# Minibinder design against bacterial MutT

The target is the bacterial DNA mismatch repair protein MutT.

Target sequence: MEFRQTQNNTVQYAAAGGVVVRGGRVLVLRRPSKGEVRLPKGHIEPGESPDETALRETEEESGYGAADIESALGSQMVEFDHKGKHYIRTEHYFLMSLPDTPEVNTPRGEDQFLPDWLPWEEALSQLTFEAEREWVRRARRVIG

Starting binder sequence: EYRFRLIIPESLAVIDNGFSPDDFDPNDPDDRARLRQKLEDRGAVNVEFRDDGTIVVDQDKRDANGNEVPGAAPDLTDAELDR

Structure prediction before any mutation:
């Protein structure tokens, strides 16, 4: 996990994730313990590029390891306060795809995510965070 | 008080909301008003156009009258810092 302290109680860090598509459906990660539905995402580690992070975090969190990067969707920042600190996360997202019969491994992330495949509208209605819903909308726009 | 703010590059926000980049002038008050309205129609609050070419959108839970804002982010947990 990599953080930068750049101002009084301001911490900056970078993450990367993916909108993973297979057969017209979008990969989401359900976290029942928190009632959350998320996209694959995680911190960029030292020596990783954002696309390498997106692939690694997708495999770690969902068990799908053979995804392809189709395009970069871009980056944006999310800003939030937590426990007296101000955080600015730069997030990079990629449109990613899986083959019709993907290899599935046991997820290895510390979170207890249950992967699911949802039609676009269900993913948009169920994703917990607006930032992630926006990435799904951008992915859908790119596919056409 | 809001929990999350989205800081979106102007060029991306323009496309997100159905404008052609060639037909949108971010310094034109009428174009800004049209983009602001689109963002607000989708649930954005406290829209701010910054001098650095970004647009800031708040994810407040409640407006100035105390009503919950549609699409507001849930309460933060420590798990968000791990991702």

All structures and effects on binding described here are computed predictions, not measurements.

Trial 1. If F4Q and P9I were made, binding would be expected to fall sharply. Binder Phe4 normally rests against target Val78, Phe80 and Phe129, and binder Pro9 against target Gln76. The variant cannot be placed reliably, so there are no new contacts to explain the loss.

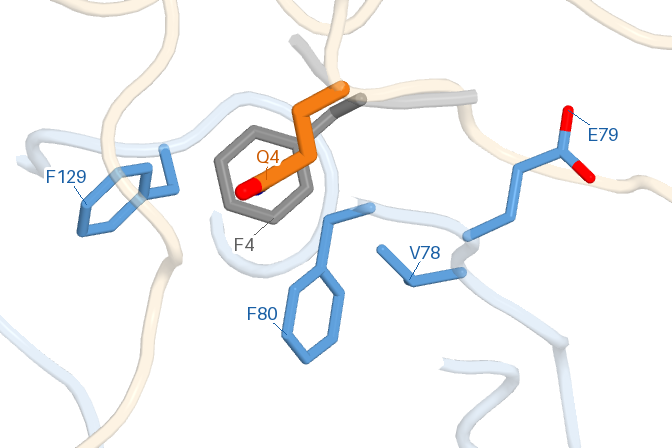
F4Q near target Val78, Phe80 and Phe129, with the old side chain gray, the new one orange and target residues blue. These views use one predicted model apiece and draw its polar contacts as dashes; a bond that most other predictions lack is treated as absent in the text.

Trial 2. L12P is predicted to destabilize binding. Proline keeps leucine's contact with target Arg138, but binder Pro9 leaves target Gln76. Lacking a backbone NH, proline may distort the binder's first helix, where it sits.

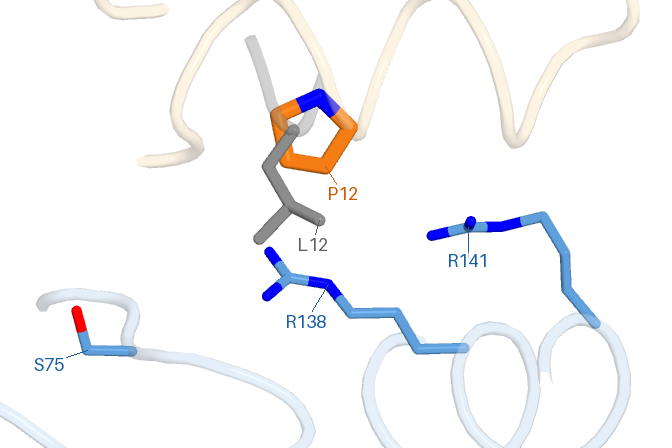
L12P with target Ser75, Arg138 and Arg141.

Trial 3. L12D is a predicted regression from the working design, still the starting sequence. Aspartate adds a salt bridge to target Arg138, but binder Phe4, Pro9 and Asp16 each lose some packing, which may outweigh it.

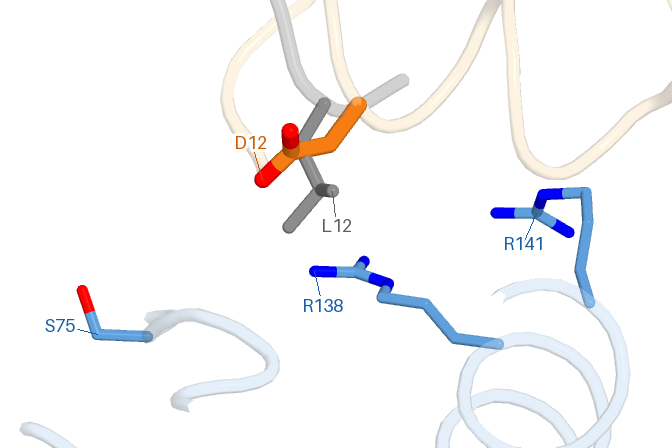
L12D with target Ser75, Arg138 and Arg141.

Trial 4. The D16E and D82E form is modelled on a par with the working design. Binder Glu16 gives up aspartate's salt bridges to target Arg138 and Arg141, while Glu82, in the binder's C-terminal loop, gains backbone hydrogen bonding to target His43. The effects may cancel, and neither mutation is kept.

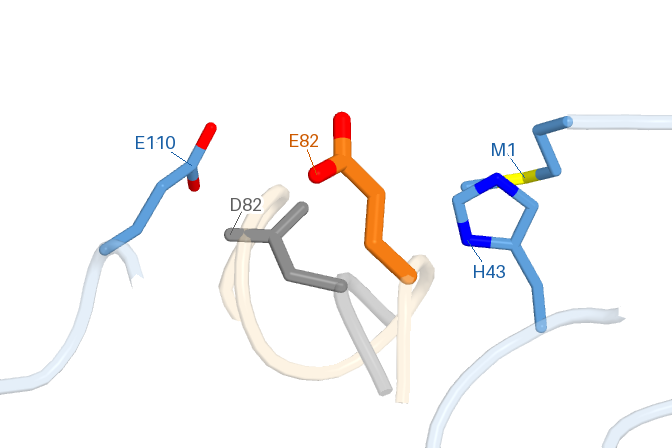
D82E with target Met1, His43 and Glu110.

Trial 5. Against the working design, D82F wins on predicted affinity and is carried forward. Where aspartate touches only target Met1, phenylalanine nestles among target Tyr13, Phe80, His82 and Tyr87, with a backbone hydrogen bond to His43. This aromatic patch probably suits a ring better than a carboxylate.

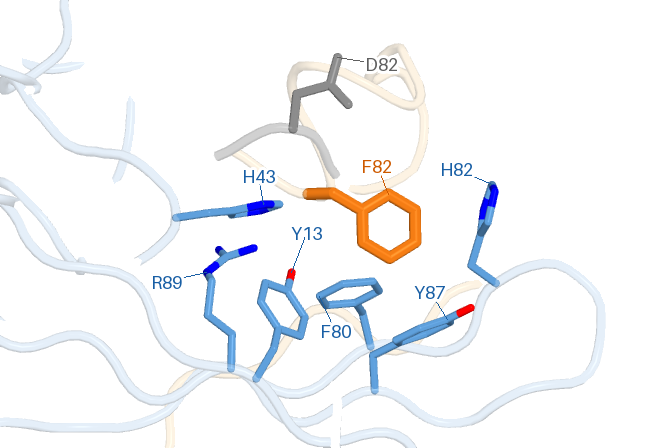
D82F with target Tyr13, Phe80, His82 and Tyr87, the old binder overlaid on the new pose.

Trial 6. With F82S and R83K, binding is expected to weaken. Binder Ser82 loses the aromatic patch. Binder Arg83 forms a salt bridge with target Glu61 and hydrogen bonds with Leu39 and Lys41, whereas lysine only grazes target His43. The pose shifts, and either loss could be responsible.

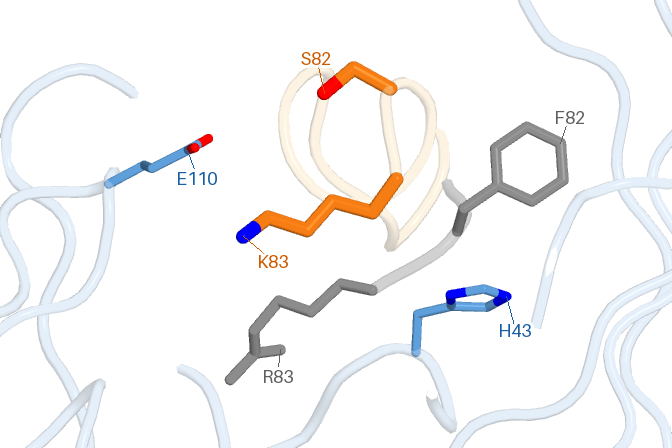
R83K and F82S with target His43 and Glu110, the old binder overlaid on the new pose.

Trial 7. A79R is computed to be neutral for binding and is not kept. This previously unengaged loop position gains a salt bridge to target Glu60. The pose shifts, however, and losses such as the bridge from binder Glu80 to target Arg31 may offset the gain.

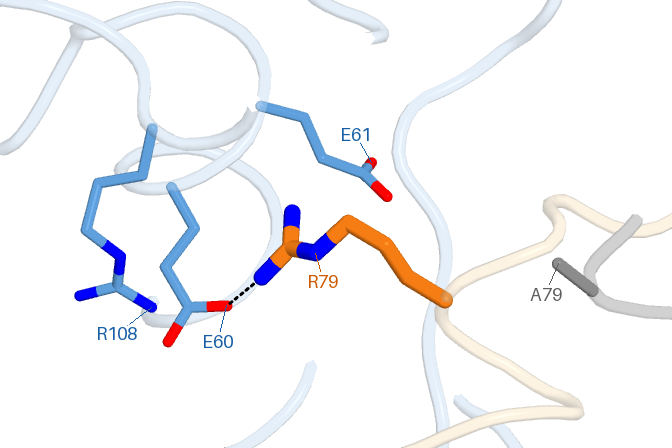
A79R with target Glu60, Glu61 and Arg108, the old binder overlaid on the new pose.

Trial 8. L6W with R42M is a large predicted step back. In the binder's first strand, Trp6 trades target Ala131 for Trp135 and Arg138, and the strand's backbone pairing slips from target Glu79 and Met77 to Met77 and Ser75. In the binder's second helix, Met42 loses the salt bridge to target Glu134. Added bulk and lost charge may both matter.

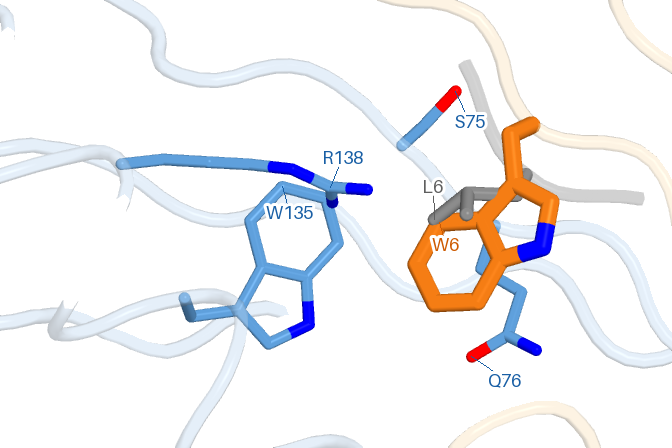
L6W with target Gln76, Trp135 and Arg138, the old binder overlaid on the new pose.

Trial 9. The E10A and A73R form is predicted to outperform the working design and replaces it. Binder position 10, in the first helix, has no steady contact either way. Unlike alanine, binder Arg73 reaches from the loop to pair with acidic target Glu36 and lie against Phe129. As the pose shifts, binder Arg42 also bridges to target Glu130. The mutations' contributions cannot be separated.

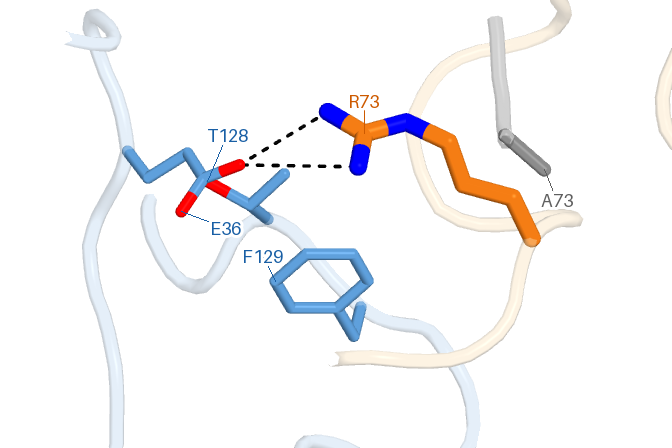
A73R with target Glu36, Thr128 and Phe129.

Trial 10. The L76Y and L81G variant wins on predicted affinity, and both mutations are kept. Binder Tyr76 retains leucine's contacts with target Phe80 and His82, while binder Gly81 lets go of both and of target Tyr87. In the shifted pose, binder Thr77 and Asp78 hydrogen-bond to target Arg38 and Tyr13, respectively. Aromatic packing or glycine's flexibility may help the loop settle. By this stage, binder Phe82 is off the aromatic patch and binder Arg73 lacks its salt bridge.

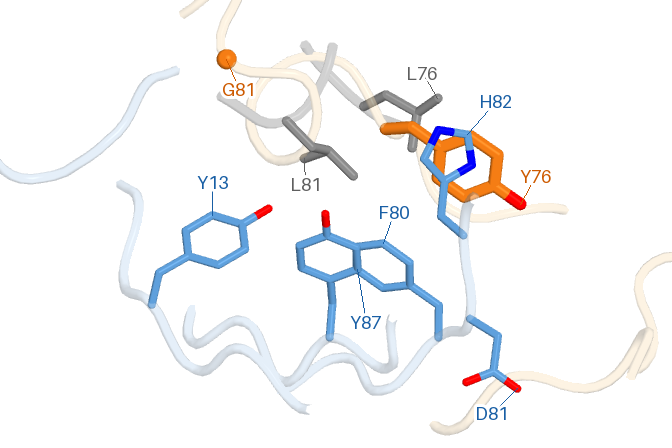
L76Y and L81G with target Tyr13, Phe80, His82 and Tyr87.

Trial 11. If G71N and D75N were made, predicted binding would suffer badly. Binder Gly71 bonds backbone to backbone with target Glu130, and binder Asp75 forms salt bridges with target Arg38, Lys41 and Arg89. Neither asparagine holds a steady contact, and the binder docks differently. Lost flexibility or lost charge at this basic cluster could be the cause.

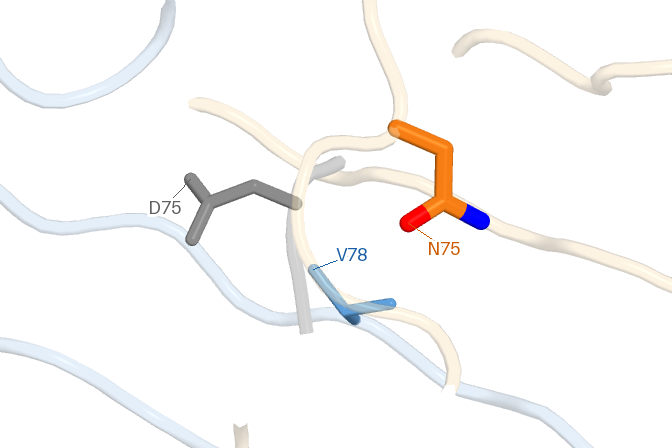
D75N with target Val78, the old binder overlaid on the new pose.

Trial 12. D16F with F82H is modelled as destabilizing for binding. Binder Phe16 lies against target Glu134, Trp135 and Arg138 but cannot form aspartate's salt bridges. Binder His82 gains a backbone bond to target His43, while binder Asp75 loses its bridges to target Lys41 and Arg89. The new contacts apparently do not repay the lost charge pairing.

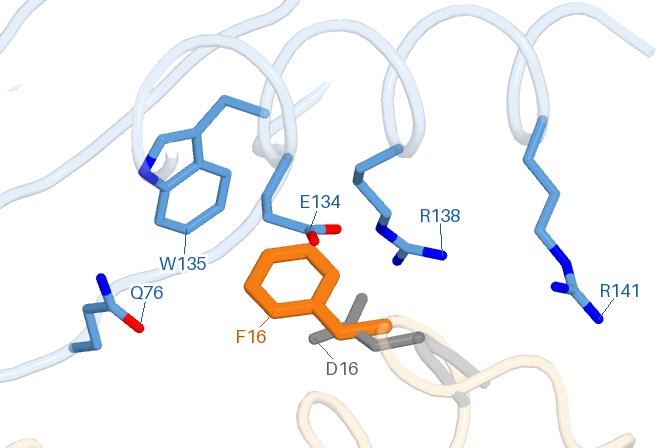
D16F with target Glu134, Trp135, Arg138 and Arg141.

Trial 13. F4N with D16A is a large predicted regression. Binder Asn4 still touches target Phe80, though with less nonpolar surface to offer, and binder Ala16 only brushes the target helix, without the bridges to its Arg138 and Arg141. Either mutation could account for the drop.

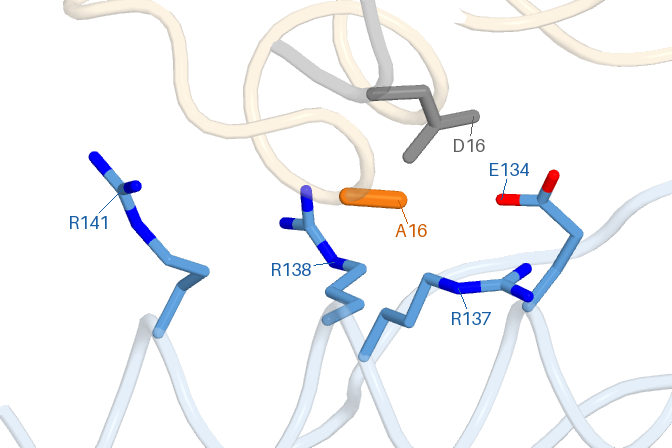
D16A with target Glu134, Arg137, Arg138 and Arg141.

Trial 14. The R5N and R83L form is predicted to perform far worse than the working design. Binder Asn5 preserves the backbone pairing with target Glu79, but binder Leu83 loses arginine's hold on target Leu39, Lys41, His43 and Glu61. That suggests the terminus needs polar contacts, though R83L is not tested alone.

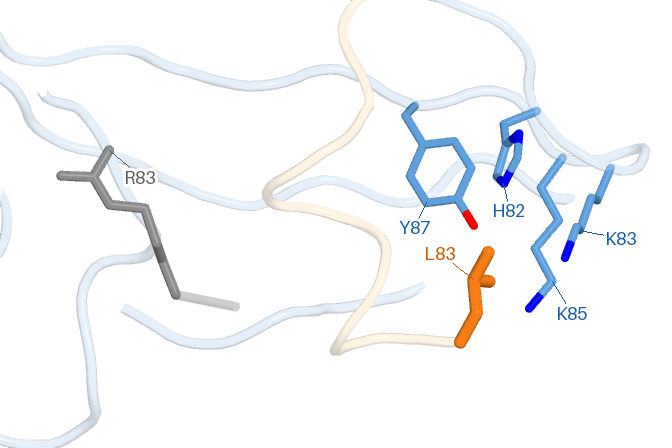
R83L with target His82, Lys83, Lys85 and Tyr87, the old binder overlaid on the new pose.

Trial 15. The L12V and D78Y variant loses heavily on predicted affinity. Binder Val12 still touches target Arg138. Binder Tyr78 exchanges salt bridges with target Lys41 and Arg89 for a hydrogen bond to Glu91 and packing with Phe129 and Ala131. The binder's first strand also slips register, so the damage may extend beyond the lost charge.

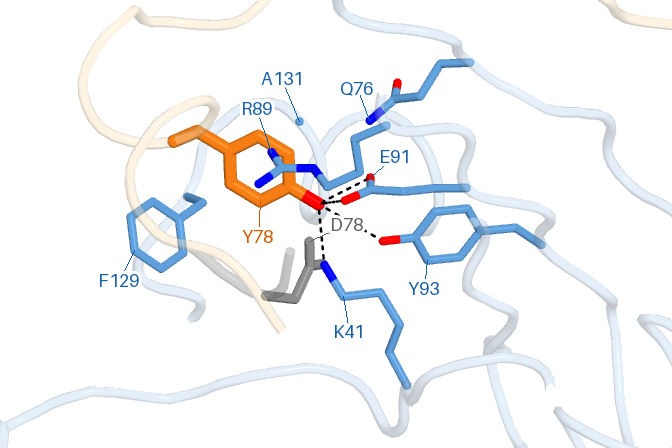
D78Y with target Lys41, Arg89, Glu91 and Phe129, the old binder overlaid on the new pose.

Trial 16. With D16V, binding is expected to be much weaker. Valine touches target Arg138 but forms no salt bridges, and binder Leu12 and Ile15 disengage from target Arg138 and Arg141. Aspartate probably helps seat this helix, although Glu16 loses the same bridges without net cost in trial 4, where D82E may compensate.

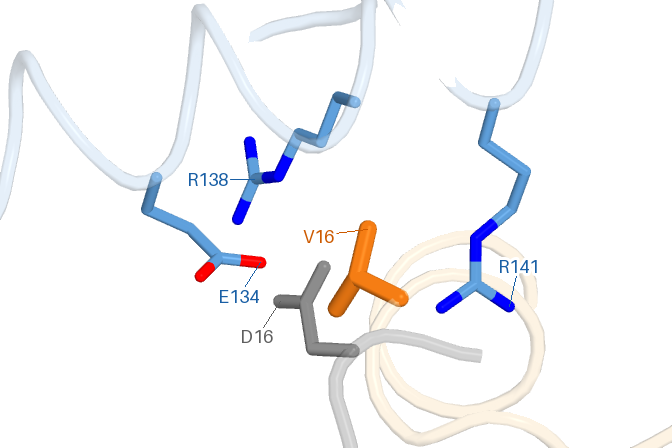
D16V with target Glu134, Arg138 and Arg141.

Trial 17. L6F is predicted to be strongly destabilizing for binding. Leucine sits against target Val78, whereas phenylalanine only skims target Gln76. The pose shifts, and binder Asp75 loses its bridge to target Arg89. Together with trial 8, this suggests that a large ring fits poorly here.

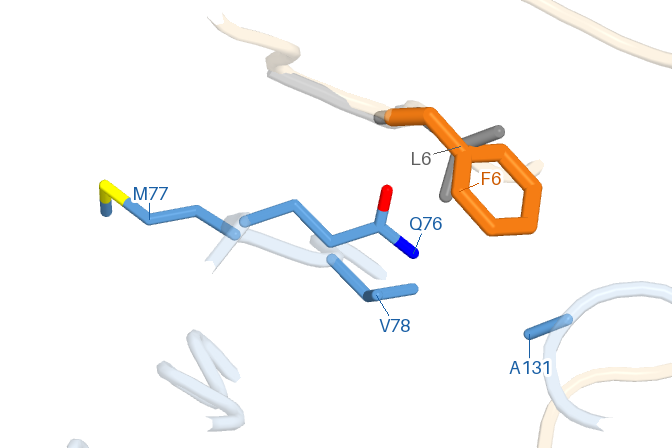
L6F with target Gln76, Met77, Val78 and Ala131.

Trial 18. L12Y with E80N is a steep predicted decline from the working design. Beforehand, binder Leu12 touches target Arg138 and binder Glu80 hydrogen-bonds to target His82. No dependable arrangement emerges for the variant, leaving the cause unresolved.

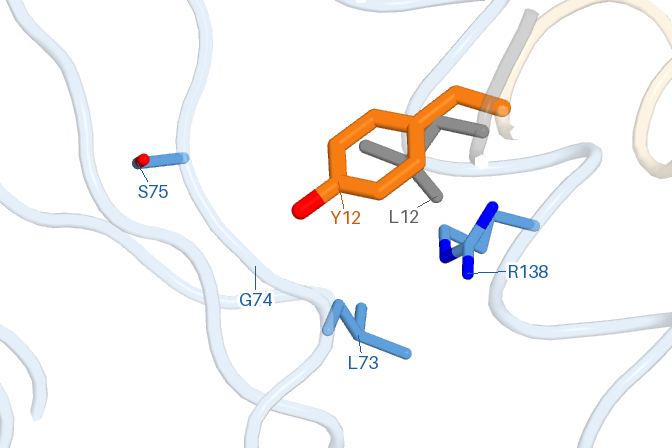
L12Y with target Leu73, Gly74, Ser75 and Arg138.

Trial 19. The R5F and D75Y form is modelled as far worse than the working design. At binder position 5, backbone pairing moves from target Glu79 to Met77. Binder Tyr75 leaves target Arg38, Lys41 and Arg89 for Ala131. Both the displaced strand and the missing carboxylate are plausible causes.

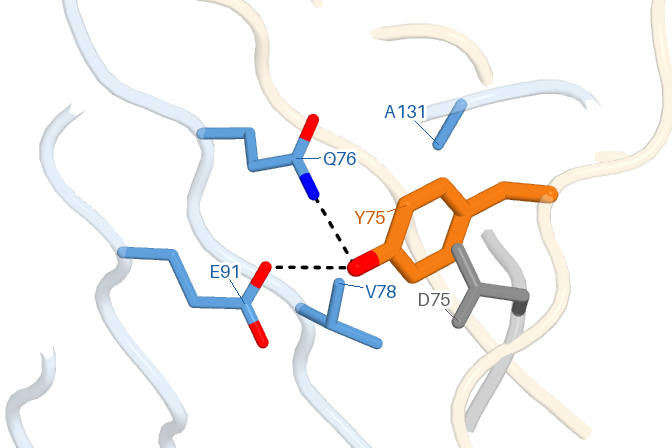
D75Y with target Gln76, Val78, Glu91 and Ala131, the old binder overlaid on the new pose.

The best design carries E10A, A73R, L76Y, L81G and D82F. It is predicted to bind far better than the starting binder, with a confidently modelled interface.

Final binder sequence: EYRFRLIIPASLAVIDNGFSPDDFDPNDPDDRARLRQKLEDRGAVNVEFRDDGTIVVDQDKRDANGNEVPGARPDYTDAEGFR

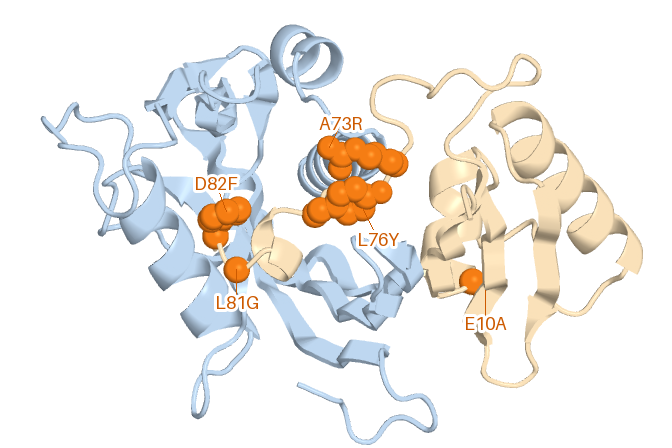
The final complex, with the target pale blue, the binder pale orange and side chains that differ from the start as orange spheres.

The predictions favor a binder strand whose positions 5 and 7 pair with the backbone of target Glu79 and Met77. Alongside, binder Phe4 offers a ring to target Phe80, and binder Leu6 a moderately sized aliphatic side chain to target Val78. Against the target's C-terminal helix, they favor complementary charges: binder Asp16, supported by nonpolar Leu12 and Ile15, faces target Arg138 and Arg141, and binder Arg42 faces target Glu130 and Glu134.

In the binder's loop, the favored pattern is aspartates at 75 and 78 for the target's Arg38, Lys41 and Arg89 cluster, and arginine at 83 for target Glu61 and the nearby backbone. Binder Gly71 and Arg73 meet target Glu130 and Phe129, and binder Tyr76, introduced with Gly81, covers target Phe80 and His82. The predictions argue against large rings at binder position 6, proline or aspartate at 12, and uncharged residues at 16, 75, 78 or 83, though the evidence for the last three comes from paired mutations. An extra salt bridge is not expected to be enough in itself when existing contacts are lost to make it.